# Side-chain chemistry of a nanobody against a CerR family domain

A helical surface that mixes charged and nonpolar residues poses two problems for a binder. Its hydrocarbon has to be covered closely enough to displace water, while the lysines, glutamates and aspartates alongside must either stay solvated or find polar partners. The site examined here, on a CerR family C-terminal domain-containing protein from Snodgrassella, is such a surface.

Target sequence: MNEFKESERGDLTRRALIDAAIKVFARDGFHAASTRELANSANVNLALINYYFKGKQGLYLAAFEEITTQIKSEIVPVEDKIRLCLEKYDWSTLDKDGRKEILLPLLLEMANTFLKLLTSDKTKEWAQLIMREQQEPTAAFEYVFSTFIRPMLTQIIRLIKVLRNTDEEEAAMITFSVFGLLAVWRVVRTGILRRMNWTTIGEEELQKILPVVHRNIISVVFA

The binder is a nanobody (VHH) that meets the site through its loops CDR1, CDR2 and CDR3.

Starting design: QVQLQESGGGLVQAGGSLRLSCTTSGFIYLIGAMSWFRQAPGEEREFVGRIFIYTGRTRYADSVKGRFTISRDNAKNTFYLQMNSLKTEDTAVYYCAADRPVFDETYWGQGTQVTVSS

Co-folded model of the target and the binder:
């Protein structure tokens, strides 16, 4: 038997279970989702949940690990650029406009990255899962927080501290306001689509949204 | 993706003036700065000037200071290069460029020819 083909099929089965888990857990929550329904949704034998993930809890955590990996692939390049940029300059030698010219484009690029993620049809279930965890946190939330939320917040807060020449507490609260301006496009997506008579938020709609979001972020940061 | 299109090039006599336009179409991810470059035949692309989008501050190469001015219209979709007191050495293809600082990328237009006759 070809070991490569068996490993490749095992990888496909594992991914099918994770993909099904994301959808089923987002719709039903952890407790209402059954292992039978999870296996049926993935079109795999029920026993494979225990084989690959050691049960429903293990599959639930694996779903969050997969979501986090995909989110990080988009965010880490921007996060790294912010970190390196913050380390590059002696900010005390730059005036307000100099700091703005360097840091504001980086903040707005992070905002663009987040807005694209938040408005994508691909991430609907991701948002539902993360929102459930915000209300009743488990080990899954702690994984998401420590792995991508905390590092990302750390860099954005540092950026705003320098940009505003302010303390960490105020910079953090400004940062949360900025995320509120981004999150609204996911949190109330259905109402937005109906009010705007849109079927989706694609590139055409983003062209309309982004100028407004940028102005609002700038207003919030510099108010 | 960002698409940049220059226009307004042409033939002009030395001492004359010309205004180039740069429009962005289909994208509003222009962040940071908009720059003008030029390239004469057989030479490397040369920086001409830059406008920082969020401060409005400008910077110019020494060879064009006092003669060239970068400005922006109210719609934010169009940038201008006003070229006065033109010299024959200003003959080049002029490009507008937008920097995407996160990825160290520069988006270039197709260019517009400026020819300054003596």
């Amino acid at each position: 038997m070809n070991e490569f083909k068996e490993s490749e099929r095992g990888d496909l089965t594992r991914r099918a279970l994770i993909d099904a888990a994301i959808k089923v857990f987002a719709r039903d929550g952890f407790h209402a989702a059954s292992t039978r329904e999870l296996a049926n949704s993935a079109n795999v034998n029920l026993a494979l949940i225990n084989y690959y993930f050691k049960g429903k809890q293990g599959l639930y955590l694996a779903a969050f690990e997969e979501i986090t990996t995909q989110i990080k692939s988009e965010i880490v390049p921007v996060e790294d650029k912010i970190r390196l940029c913050l380390e590059k300059y002696d900010w005390s030698t730059l005036d307000k406009d100099g700091r703005k010219e360097i840091l504001l484009p980086l903040l707005l690029e992070m905002a663009n990255t987040f807005l694209k993620l938040l408005t994508s049809d691909k991430t609907k279930e991701w948002a539902q899962l993360i929102m459930r965890e915000q209300q009743e946190p488990t080990a899954a939330f702690e994984y998401v927080f420590s792995t991508f939320i905390r590092p990302m917040l750390t860099q954005i807060i540092r950026l705003i501290k320098v940009l505003r020449n302010t303390d960490e507490e105020e910079a953090a609260m400004i940062t949360f306001s900025v995320f509120g301006l981004l999150a609204v496009w996911r949190v109330v997506r259905t109402g937005i689509l109906r009010r705007m008579n849109w079927t989706t938020i694609g590139e055409e709609e983003l062209q309309k949204i982004l100028p407004v979001v940028h102005r609002n972020i700038i207003s919030v940061v510099f108010a | 993706q960002v698409q940049l299109q220059e226009s307004g090039g042409g033939l002009v006599q030395a001492g004359g003036s010309l205004r180039l336009s740069c429009t962005t179409s289909g994208f509003i991810y222009l962040i940071g700065a908009m720059s003008w470059f030029r390239q004469a035949p057989g030479e490397e692309r040369e920086f001409v000037g830059r406008i920082f989008i969020y401060t409005g501050r400008t910077r110019y190469a020494d060879s064009v200071k006092g003669r060239f001015t970068i400005s922006r219209d109210n719609a934010k979709n169009t940038f201008y290069l006003q070229m006065n007191s033109l010299k024959t050495e200003d003959t080049a293809v002029y490009y507008c460029a937008a920097d995407r600082p996160v990825f160290d990328e520069t988006y270039w237009g197709q260019g517009t020819q400026v020819t300054v006759s003596s």

All structures and binding effects described here are computed, and none has been measured in the laboratory. Each variant is made from the best design so far and compared with it. Residues are numbered sequentially along each chain, without an antibody numbering scheme.

## CDR2 and the acidic patch

Relative to the starting design, T55N and R57N together make the nanobody a far poorer predicted binder. In the starting design, binder T55 lies against target D97, K100 and E101 and donates a hydrogen bond to E101. Binder R57 rests on target D97 and forms salt bridges with D95 and E101.

The variant cannot be placed reliably on the target, so its contacts are unknown. Asparagine can form hydrogen bonds, but it lacks the charge and reach of arginine and the branched shape of threonine, which plausibly leaves the acidic patch poorly matched. The two effects cannot be separated, and neither change is kept.

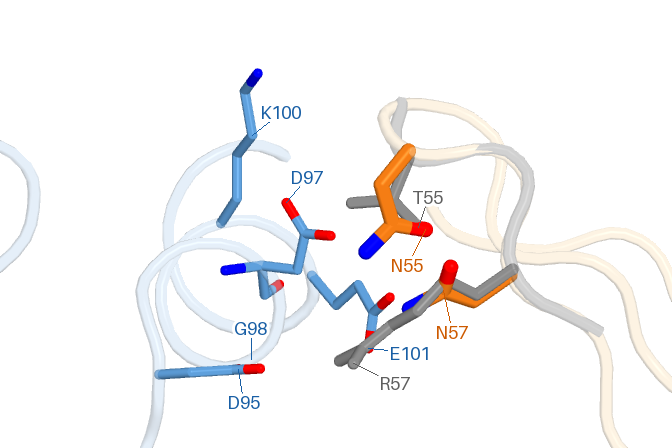
T55N and R57N, laid onto the earlier design's pose near target D95, D97, K100 and E101, with old side chains in gray, new ones in orange and target residues in blue. Only one of the repeated predictions is pictured each time, with dashes for its possible hydrogen bonds; the text follows the consensus of the predictions, so the two can differ.

## CDR1 and the central helix

When L30P is put into the binder, predicted affinity rises. The CDR1 leucine has no consistent contact with the target, whereas the proline sits against target L108, E109 and N112, on the helix at the center of the site.

Other residues adjust. The backbone of binder I28 gains a hydrogen bond to target N112, and binder Y54 and P101 both reach target P105, while binder I31 leaves target P105 and H214. Proline restricts the backbone and may hold CDR1 in a shape that suits this helix. L30P is carried forward.

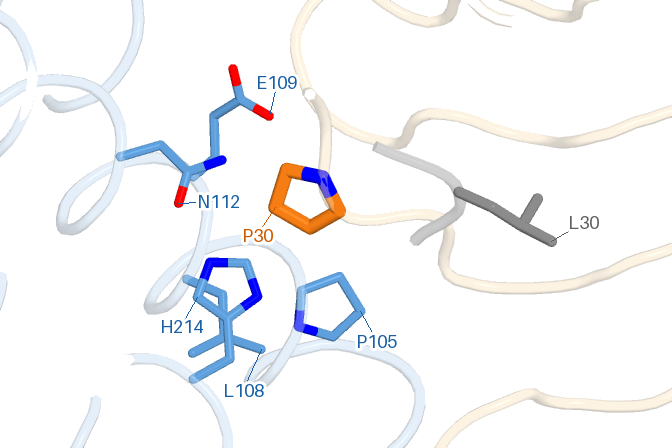
L30P, with the old binder laid onto the new pose, beside target P105, L108, E109, N112 and H214.

Following G32A, modeled binding is enhanced. The glycine, also in CDR1, only grazes target P105, and the methyl group of alanine settles against that ring. In CDR3, binder P101 gains target L106, binder V102 trades target V78 and E109 for C85, and binder F103 loses target P77. The methyl group probably fills a small nonpolar gap, although the CDR3 shift may also contribute. G32A joins L30P in the best design so far.

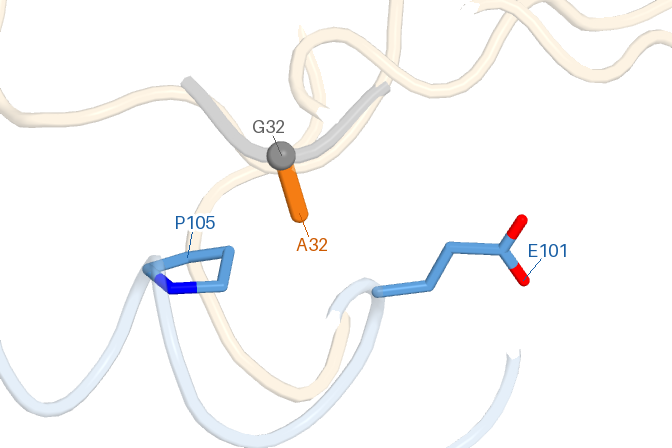
G32A beside target E101 and P105.

Compared with that design, the pair P30G and F52G gives a much poorer predicted binder. Binder P30 lies against target L108, E109 and N112, but glycine only skims target P105 and E109. In CDR2, binder F52 covers target E101, and its replacement makes no lasting contact.

Binder A32 and P101 also let go of target P105. New contacts elsewhere, including a salt bridge from binder R57 to target D97, do not make up the difference. Replacing both rings with glycine likely costs buried surface and loosens the loops, though this variant does not apportion the loss. Both changes are dropped.

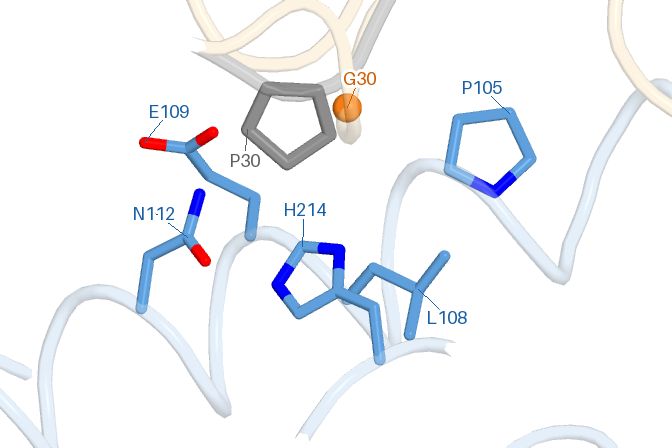
P30G beside target P105, L108, E109, N112 and H214.

With Y29W and E105P in the binder, expected affinity goes up. Binder Y29 in CDR1 has no stable contact, while W29 forms a hydrogen bond to target N112 through its backbone. Binder position 105, in CDR3, makes no steady contact as either glutamate or proline. Meanwhile, binder P30 exchanges target N112 for H214, and binder F103 gains target K81 and L84.

Since neither new side chain engages the target consistently, the benefit may come through loop shape, and it cannot be assigned to either change alone. Both are carried forward with L30P and G32A.

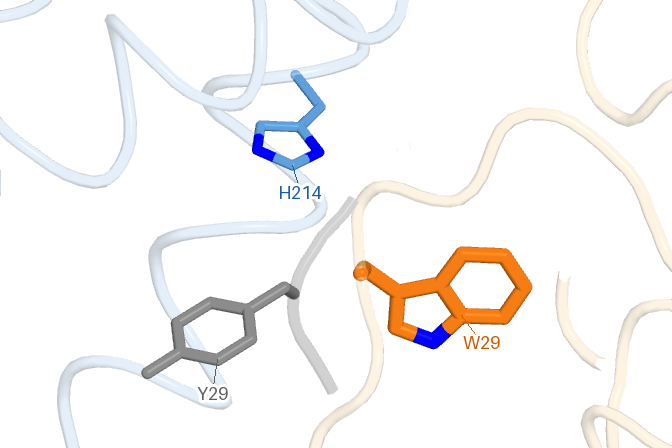
Y29W shown with target H214.

After A32F, computed binding is greatly reduced. The alanine fits against target P105, whereas the phenylalanine lies on target E101 and I102 instead, and binder P101 loses target E109. Given that alanine also outperforms glycine, this position appears to have room for a methyl group, while an aromatic ring must turn elsewhere and may disturb the fit. Alanine stays.

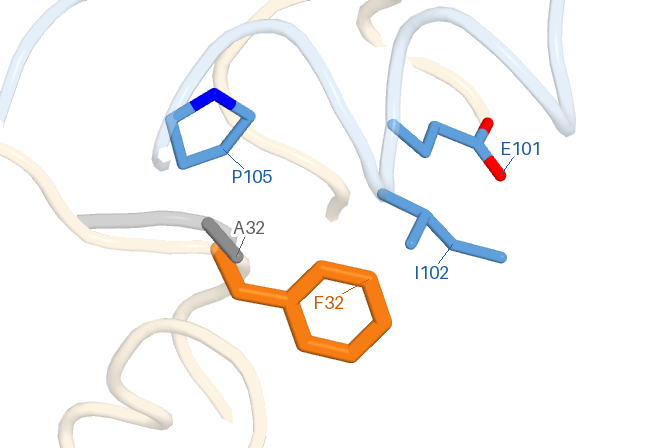
A32F beside target E101, I102 and P105.

## Aromatic side chains across the loops

Relative to the best design so far, Y54Q makes the nanobody a far weaker binder in the predictions. This CDR2 tyrosine covers a nonpolar patch formed by target L104, P105, L108 and I218. Glutamine keeps L104 and P105 but no longer reaches L108 or I218. Its flexible, polar side chain is probably a poor substitute for a broad ring on this hydrocarbon surface.

The backbone hydrogen bond to target N112 also passes from binder W29 to I28, while binder P30 loses target H214 and binder P101 loses target E109. Tyrosine is retained.

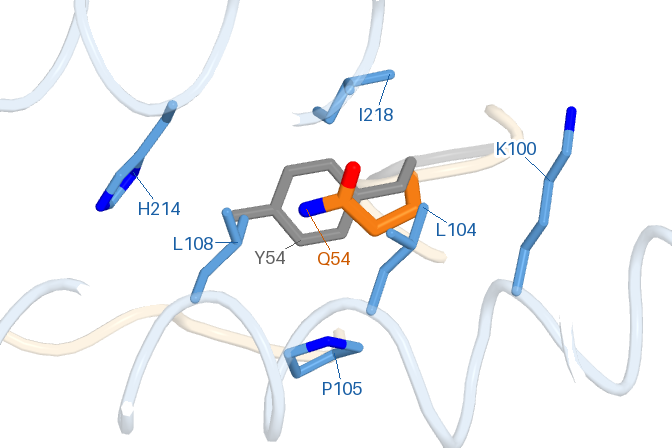
Y54Q among target L104, P105, L108 and I218.

When F27R and F52K are introduced, predicted affinity falls. Binder F27 in CDR1 rests on target Q207 and L210. Arginine gives up those contacts and brings its positive charge near target K116, where repulsion is likely. At binder position 52, lysine still lies against target E101, as phenylalanine does, but forms no salt bridge despite the opposite charges.

The hydrogen bond from binder W29 to target N112 is among the other losses. Either change could account for the decline, and neither is adopted.

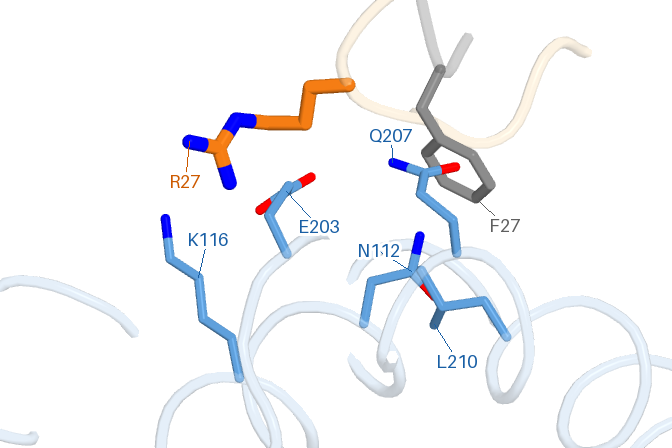
F27R near target N112, K116, Q207 and L210.

Following F52A and Y54R, modeled binding is sharply reduced. The original CDR2 rings cover target E101 and the nonpolar patch around target L104 and L108, respectively. No dependable bound arrangement emerges for the variant, so new contacts cannot be described. Alanine presumably removes useful surface, and arginine would put a charge against hydrocarbon. The result agrees with the sensitivity seen in Y54Q without isolating either position. Both aromatic residues stay.

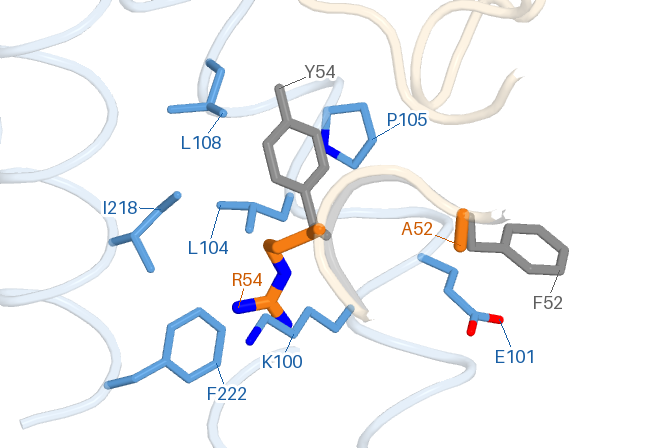
F52A and Y54R, laid onto the earlier design's pose near target E101, L104, P105, L108 and I218.

Against the best design so far, F103V yields a much poorer predicted binder. This CDR3 phenylalanine spans target K81, L84, C85 and K88 along one helix, where the hydrocarbon stems of the lysines can extend the nonpolar surface. Valine reaches only K81, which suggests that a small hydrophobic group is not enough.

Binder R100 gains a salt bridge with target E109 but also approaches the like charge of target K81. Binder W29, P30 and P101 lose their contacts with target N112, H214 and E109, respectively. The change is discarded.

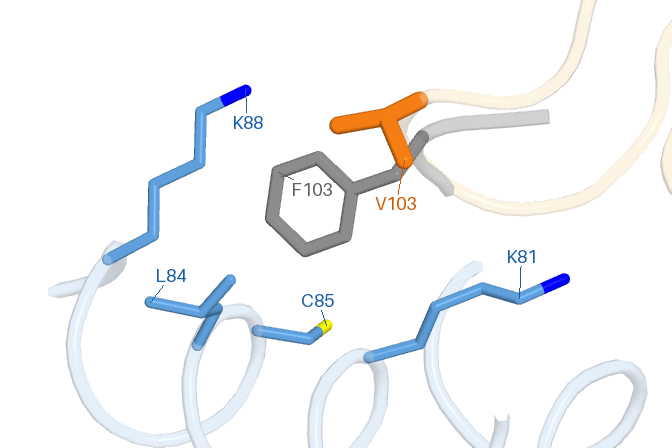
F103V beside target K81, L84, C85 and K88.

When F103Q is put in instead, expected affinity drops. In place of the ring's contacts along the helix, glutamine merely brushes target L84, and binder P30 and P101 again lose target H214 and E109.

The penalty is smaller than for valine, which the contacts at this position do not explain, although binder W29 does keep its hydrogen bond to target N112 here. Both variants point to a need for broad coverage of this helix, and phenylalanine remains.

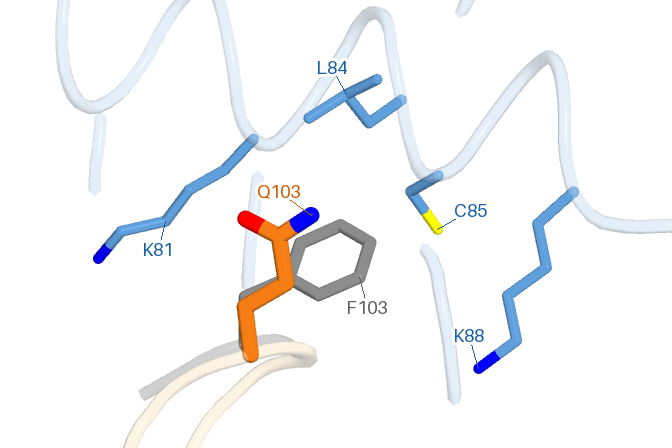
F103Q beside target K81, L84, C85 and K88.

Following F52S in CDR2, computed binding is reduced. Serine touches target E101, as phenylalanine does, and the only contact lost is between binder P30 and target H214. The contacts therefore explain little. The ring may cover more of the glutamate or brace neighboring binder residues, which would also fit the declines in the paired variants carrying glycine, lysine or alanine here. Binder F52 is kept.

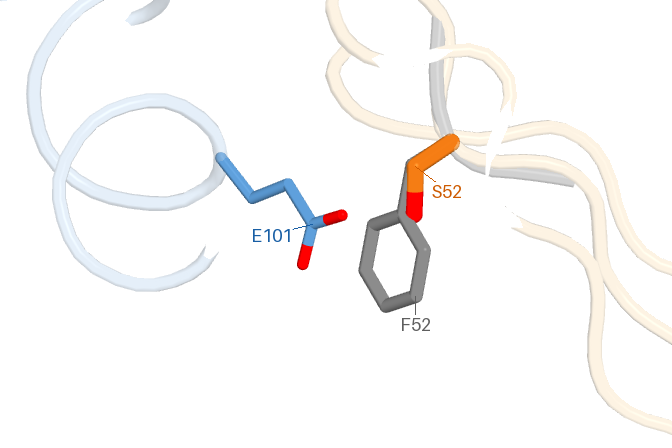
F52S beside target E101.

## Aliphatic contacts in CDR1 and CDR3

Relative to the best design so far, P30G on its own makes the nanobody a poorer predicted binder. The proline nestles against target P105, L108, E109 and H214, and glycine holds none of these. Binder W29 moves onto target L210, P211 and H214 but loses its hydrogen bond to N112, and binder V102 leaves target C85.

Proline thus outperforms both the larger leucine and the smaller glycine, suggesting that its compact ring and constrained backbone matter more than size. It stays in place.

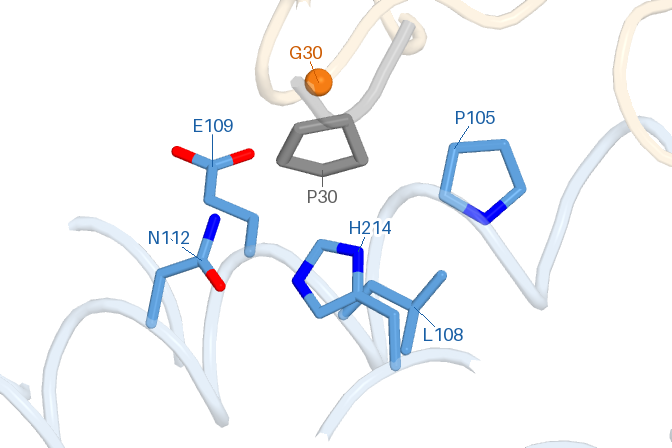
P30G shown with target P105, L108, E109, N112 and H214.

When V102I is put into CDR3, predicted affinity holds about level. The valine touches target C85, and the longer isoleucine additionally reaches target K88 and Y89. The added contact brings no clear benefit, so this position seems to accept either branched side chain. The best design so far keeps valine.

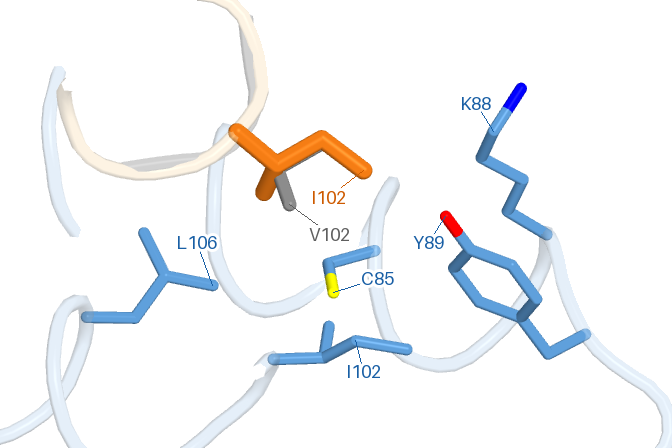
Binder change V102I among target C85, K88, Y89, I102 and L106.

## The interface as a whole

The best design overall carries Y29W, L30P, G32A and E105P. It is predicted to bind far better than the starting design, and its interface is modeled with confidence.

Final design: QVQLQESGGGLVQAGGSLRLSCTTSGFIWPIAAMSWFRQAPGEEREFVGRIFIYTGRTRYADSVKGRFTISRDNAKNTFYLQMNSLKTEDTAVYYCAADRPVFDPTYWGQGTQVTVSS

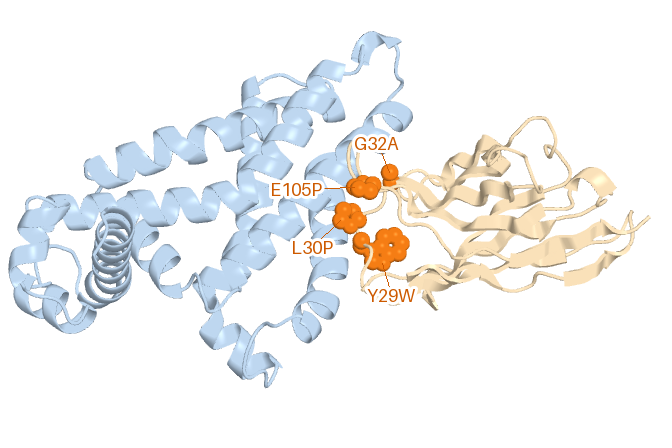
The whole final complex, with the target in pale blue, the binder in pale orange and side chains that differ from the start as orange spheres.

In CDR1, the predictions favor compact side chains against the central helix: proline at binder position 30, facing target P105, L108 and E109, and alanine at position 32, facing target P105. Binder W29 and P105 are favored as a pair, possibly for their effect on loop shape.

Around this center, the predictions favor aromatic rings. Binder Y54 covers the nonpolar patch that includes target L108 and I218, binder F103 lies along the target helix from K81 to K88, and binder F52 rests on target E101. Binder position 102 takes valine or isoleucine about equally.

At the acidic patch of target D95, D97 and E101, the favored combination is a hydrogen-bonding threonine at binder position 55 and a long, positive arginine at 57. Support for these residues, and for binder F27 against target Q207 and L210, comes only from paired changes.

The predictions argue against glycine at binder positions 30 and 32, a bulky ring at 32, and smaller or polar replacements for the rings at 52, 54 and 103. More tentatively, they disfavor removing the positive charge that faces the acidic patch or adding one beside target K116.